# Engineering an antibody Fv against a TOBE domain-containing protein

The target is a TOBE domain-containing protein from Cyanophyceae: MNLLTLRCEQQAALFAHLRLPLPKAMGDPREVVLGIRPEHLCLLEKEDAQGVRGTVDLVENLGMSRLLRIKVEGYDLRLRMLLPADQPWSGEAVIFGVPRDRLHWFDSQTQVRWG

The starting Fv, numbered sequentially along each chain, is: VH: QVQLQQSGAELVKPGASVKISCKASGVTFTDDSINWVKQRPGKGLEWIGQIVPRSGKTNYNGKFKGKATLTADKSSSTAYMQLSSLSSEDSAVYFCARPHRSSDNKLEMYWGQGTSVTVSS VL: DIQMTQTTSSLSASLGDRVTISCRASQDTDDMLNWYQQKPDGTVKLLIYYADSLESGVPSRFSGSGSGTDYSLTISNLEQEDIATYFCQQMDKLPLTFGGGTKLEIK

In silico complex, binder last:
Amino acid sequence: MNLLTLRCEQQAALFAHLRLPLPKAMGDPREVVLGIRPEHLCLLEKEDAQGVRGTVDLVENLGMSRLLRIKVEGYDLRLRMLLPADQPWSGEAVIFGVPRDRLHWFDSQTQVRWG
Amino acid sequence: QVQLQQSGAELVKPGASVKISCKASGVTFTDDSINWVKQRPGKGLEWIGQIVPRSGKTNYNGKFKGKATLTADKSSSTAYMQLSSLSSEDSAVYFCARPHRSSDNKLEMYWGQGTSVTVSS
Amino acid sequence: DIQMTQTTSSLSASLGDRVTISCRASQDTDDMLNWYQQKPDGTVKLLIYYADSLESGVPSRFSGSGSGTDYSLTISNLEQEDIATYFCQQMDKLPLTFGGGTKLEIK
């Protein structure tokens, strides 16, 4: 699972240009750890307001799948995406989607899961 | 470079209290929890609780509520655990540990060397 | 509380062997699972975090696998320095809980 320490503003976590709403139970913290499974990220074909731009800087072949390490463009964020081995992919620049229904939330200080 | 240095071994009488220290060096001592773990021979590891030094926020394993009290002193970068009303069951090695999640999706974890507490009957 | 179970309490193997240590959680931990090594002198260190990520400075002969409730630590090409007790620990929900440990001895 990707675990990303993000700043928060007005009950939302800041992930690149996106504002990801926090669960109500978290209140209004200054910081959170966001969890996203690599297999729940997906490549987008074209520009999307909800899409995030990144650069692939490492590829690991896991046999049935590939693990891409992606640096988010313009931000100090890195994450991993899992692609099926037969999914075509080329180049270093990618756009990926962040699924809102697959997010995991942790307290950055106590390291306890929220919700 | 990063070290959690714990105070020395303690030999104590039943019913007394003891205070164990855990001094952090080479890391920021404010925002990451300091965790405490008990190890009795043959009983494995038990998580006692944690403290966040900046806020003083604590979480305790229910089994140790009333037994353990966690505090932190930011000016000396030192966490403390006090054990009260000691009995033979409290004879153990006690560790402090400090996890830190980086922005690069990595976990850094450091353990103290352990502090032996022996409660003499 | 999430109960962590290591059914094998001790294990004997030969130098150069591949060994696998199992850990089962009473509920899904979402890969929030760590493996620790405790040497005979009592020193504890993190080997594997988030189920399968290798800690910096740990030899590549150590690997973690599993998901959900079932996790494994594998040691390939066993060396003398690998004599230790190995613990899994879930880091998903409080209270944090450890497996009972697996003591590894070399014949």

All structures and binding effects here come from prediction, not laboratory measurement.

## Position 32 of each chain

The first design replaces D with G at heavy position 32 and M with Y at light position 32. Predicted binding is stronger. Heavy 32 only grazes the target either way. Light M32 packed against target L3 and F106, whereas the tyrosine lies against F106, Q111 and V112 and hydrogen-bonds to the Q111 backbone. A ring with a polar tip plausibly suits this mixed surface, though the pose also shifts and neither replacement is tested alone. This design becomes the parent.

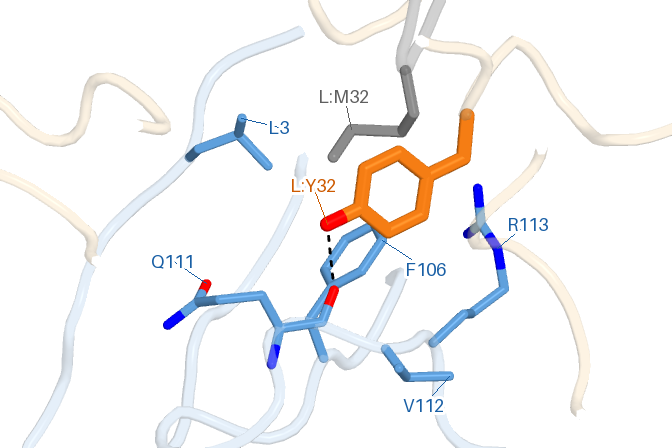
Light M to Y at position 32 beside target F106, Q111 and V112, with the old side chain gray, the new one orange and the target blue. Dashes in these pictures mark polar contacts in a single prediction; a bond that most other predictions lack is treated as absent in the text.

Changing heavy G to L at position 32 and heavy R to F at position 101 gives a predicted loss. The leucine finds little to touch. The phenylalanine adds packing on target L3 but gives up the arginine's hydrogen bond to target Q111. The parent stays.

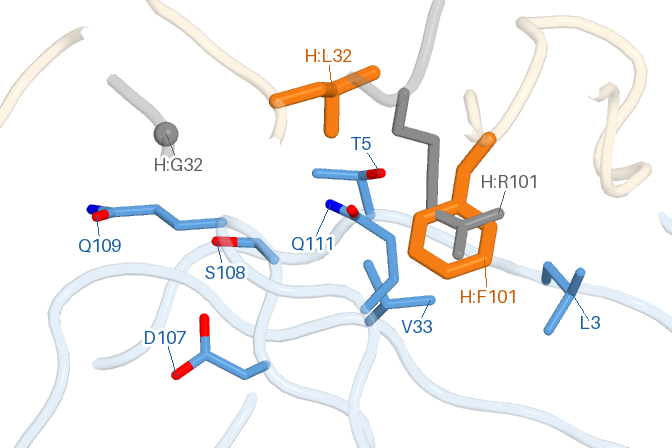
Heavy G to L at position 32 and R to F at position 101, near target L3, V33, Q109 and Q111.

## Heavy position 33 and the acidic light-chain loops

With heavy S to A at position 33 and light D to Y at position 92, the modelled interaction gets weaker. Alanine keeps the main-chain bond to target Q109 but lacks the hydroxyl that also bonded to that backbone. Tyrosine trades a salt bridge with target R113 for packing. Either lost polar contact could be responsible, and neither replacement is kept.

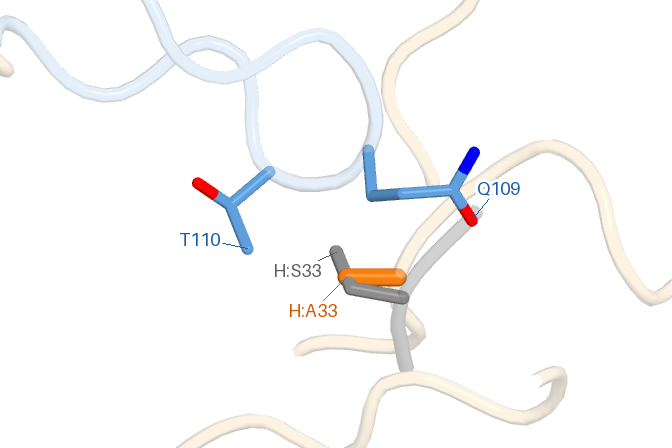
Heavy S to A at position 33, beside target Q109 and T110.

Heavy S to D at position 33, paired with light D to Q at position 30, comes out far behind in the prediction. No reliable pose emerges, so new contacts cannot be read. In the parent, which is retained, light D30 forms salt bridges with target R37 and R113 that neutral glutamine cannot make.

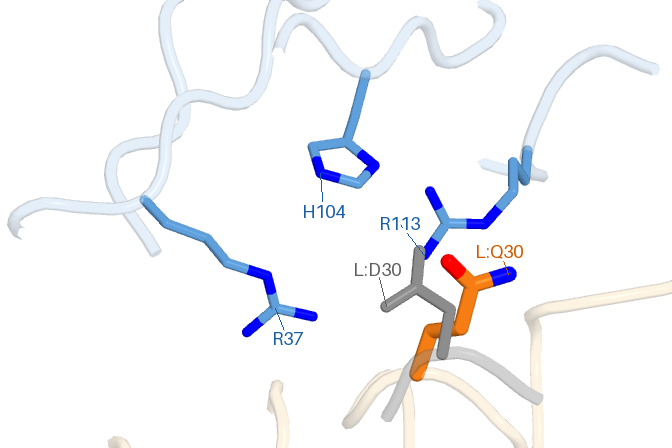
Light D to Q at position 30, near target R37 and R113.

The next design combines heavy S to M at position 33 with light Y to H at position 32. Predicted binding is much weaker, and the Fv's placement is uncertain. Methionine may crowd the target backbone at Q109, while histidine may cover target F106 and V112 less well. Both are dropped.

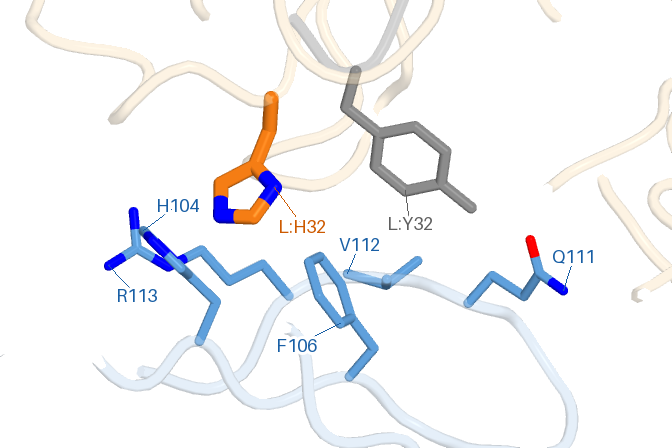
Light Y to H at position 32, near target F106, Q111 and V112.

Replacing heavy P with V at position 99 and light D with L at position 30 is computed to be highly unfavorable, again without a dependable pose. The proline packed on target Q111 and may shape CDR-H3, and leucine offers the target's arginines no countercharge. The parent is unchanged.

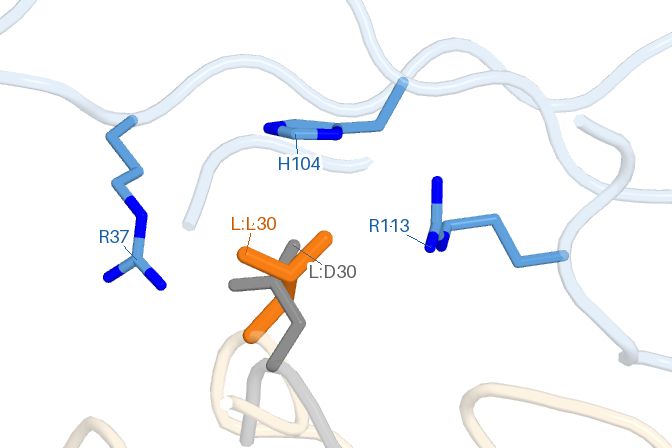
Light D to L at position 30, near target R37 and R113.

## CDR-H3 and the light-chain contacts

Heavy R to V at position 101, together with light D to E at position 31, brings a large predicted gain. Valine loses the hydrogen bond to target Q111 but packs against L3, V33 and Q111, and the glutamate preserves the salt bridge to target R37. Elsewhere, heavy D104 pairs with target R80, and the heavy G32 backbone bonds to target Q109. Since phenylalanine also reached L3, compactness may matter as well as hydrophobicity, although the glutamate could share the credit. This is the new parent.

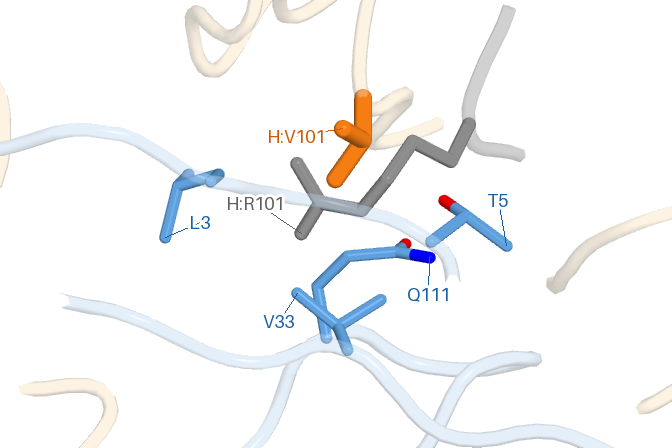
Heavy R to V at position 101, among target L3, V33 and Q111.

A design with light A to E at position 51 and light D to W at position 92 comes out behind in the prediction. The glutamate creates a salt bridge with target R37, but tryptophan, like tyrosine earlier, exchanges the bridge to target R113 for packing. This suggests that position 92 is better served by charge than by a ring. The parent stands.

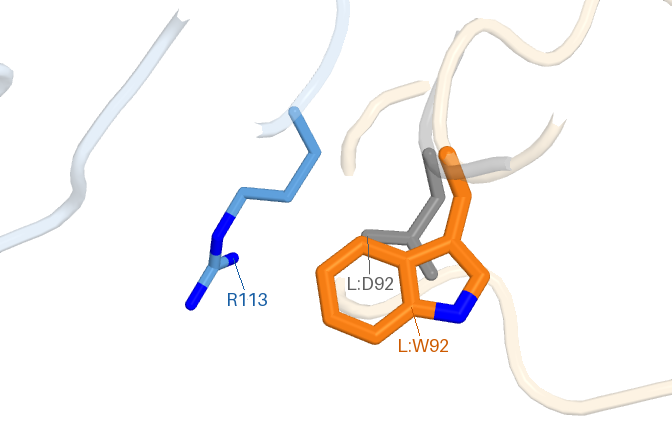
Light D to W at position 92, beside target R113.

When heavy S becomes L at position 33 and light L becomes W at position 94, the modelled interaction gets much weaker. The pose is too uncertain to interpret, but the added bulk may not fit where the serine met target Q109 and the original leucine met target V112. Neither is carried forward.

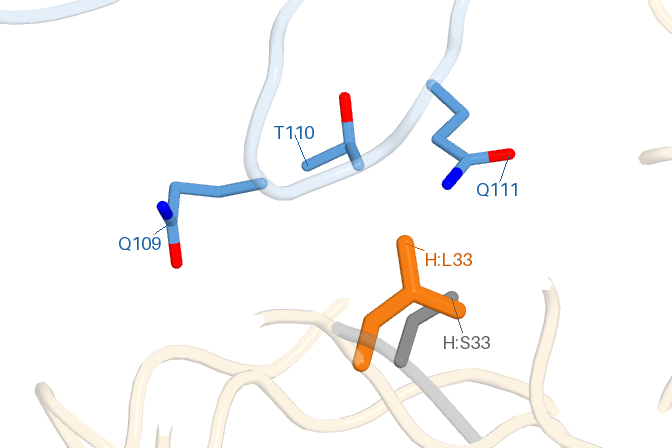
Heavy S to L at position 33, near target Q109, T110 and Q111.

Heavy V to F at position 101 with light Y to D at position 49 produces a large predicted loss. Phenylalanine keeps valine's partners and also reaches target F106. Light Y49, a framework residue, packed on target L3 and hydrogen-bonded to the M1 backbone, whereas aspartate only brushes L3. That lost contact may contribute, as may the bulk at heavy 101. The parent remains.

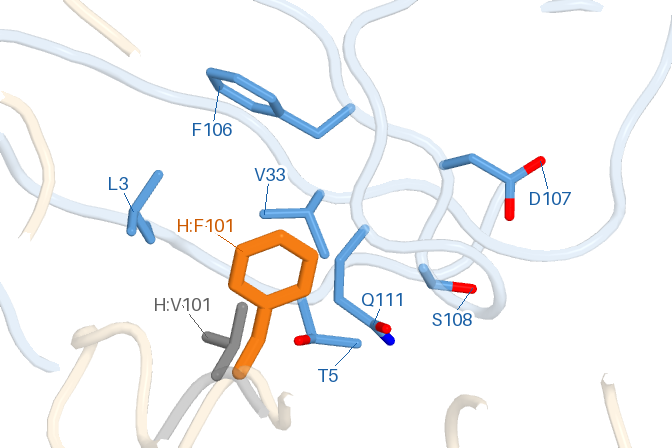
Heavy V to F at position 101, among target L3, V33, F106 and Q111.

## Around target Q109 and the CDR2 loops

For heavy G to H at position 32 and heavy P to L at position 99, predicted binding is far weaker. Leucine packs on target Q111, which the proline only skims in this parent. However, position 32 loses its backbone bond to target Q109, and CDR-H3 loses hydrogen bonds to target R80 and L3. Glycine and proline may help by setting loop shape, and both stay.

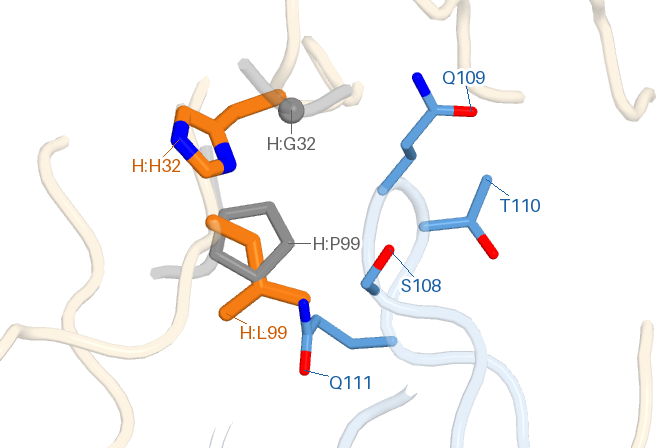
Heavy G to H at position 32 and P to L at position 99, near target Q109, T110 and Q111.

Pairing heavy S to Q at position 33 with heavy P to L at position 99 is computed to be strongly unfavorable. Leucine again packs on target Q111. Glutamine bonds to the target T110 backbone, but the links from heavy 32 and 33 to target Q109 disappear, suggesting that the longer side chain displaces the loop. The design is set aside.

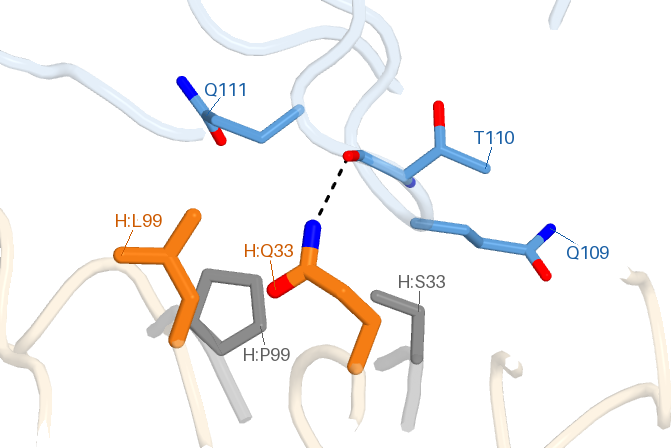
Heavy S to Q at position 33 and P to L at position 99, near target Q109, T110 and Q111.

With heavy P to L at position 53 and heavy S to N at position 55, the modelled interaction gets stronger. Neither CDR-H2 position contacts the target steadily, before or after. Heavy D104 gains a salt bridge with target R69, but the contacts do not explain how. This design takes over as the parent.

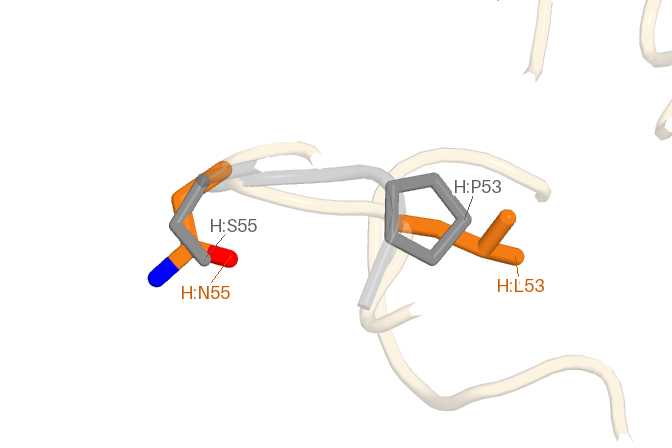
Heavy P to L at position 53 and S to N at position 55, with no target residue close enough to draw.

Heavy G to N at position 32 and light Y to D at position 50 lead to a large predicted loss. Asparagine bonds to target Q111 in place of glycine's backbone bond to Q109. Aspartate gives up tyrosine's packing on target R37 and F106 and its hydrogen bonds to H104 and R113. Even beside arginines, an acid seems a poor substitute for this ring, and the parent is kept.

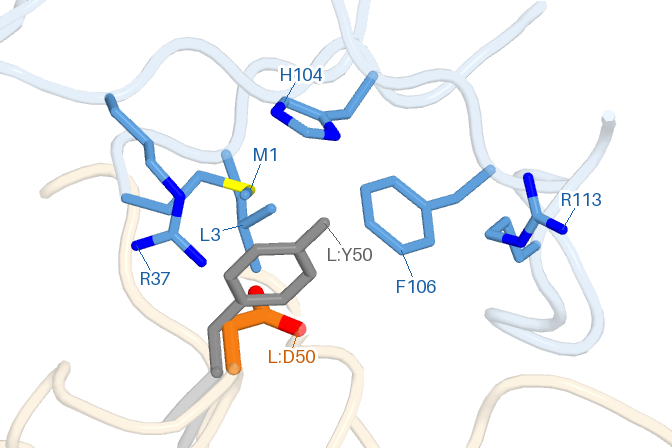
Light Y to D at position 50, near target R37, H104, F106 and R113.

## What the target asks of a binder

The best design carries heavy G32, L53, N55 and V101 with light E31 and Y32, and is predicted to bind far more strongly than the starting Fv: VH: QVQLQQSGAELVKPGASVKISCKASGVTFTDGSINWVKQRPGKGLEWIGQIVLRNGKTNYNGKFKGKATLTADKSSSTAYMQLSSLSSEDSAVYFCARPHVSSDNKLEMYWGQGTSVTVSS VL: DIQMTQTTSSLSASLGDRVTISCRASQDTDEYLNWYQQKPDGTVKLLIYYADSLESGVPSRFSGSGSGTDYSLTISNLEQEDIATYFCQQMDKLPLTFGGGTKLEIK

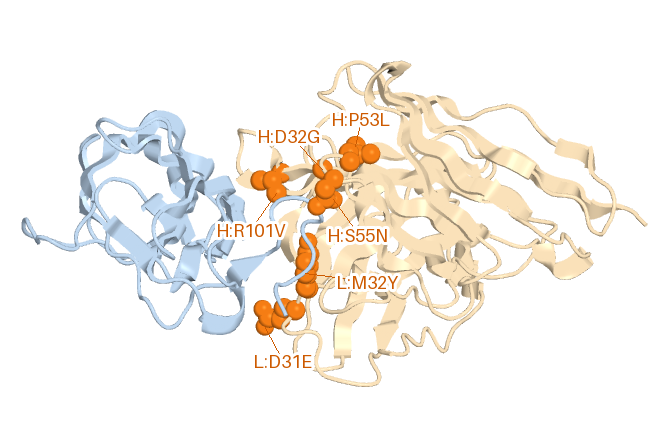
The final complex, with the target pale blue, the binder pale orange and side chains that differ from the start as orange spheres.

Because every replacement comes paired with another, preferences at single positions are inferences. The predictions favor small residues, heavy G32 and S33, against the target backbone at Q109, with heavy P99 preserved. They favor a compact hydrophobic residue at heavy 101 against target L3, V33 and Q111. Tyrosines at light 32, 49 and 50 supply both packing and hydrogen bonds around target M1, L3, F106 and Q111.

The target's arginines are met by acids: light D30 and D92 at R113, light E31 and D52 at R37, and heavy D104 at R69 and R80. The predictions argue against enlarging heavy 32 or 33, placing phenylalanine at heavy 101, neutralizing light 30 or 92, and trading the contacting tyrosines for smaller polar residues.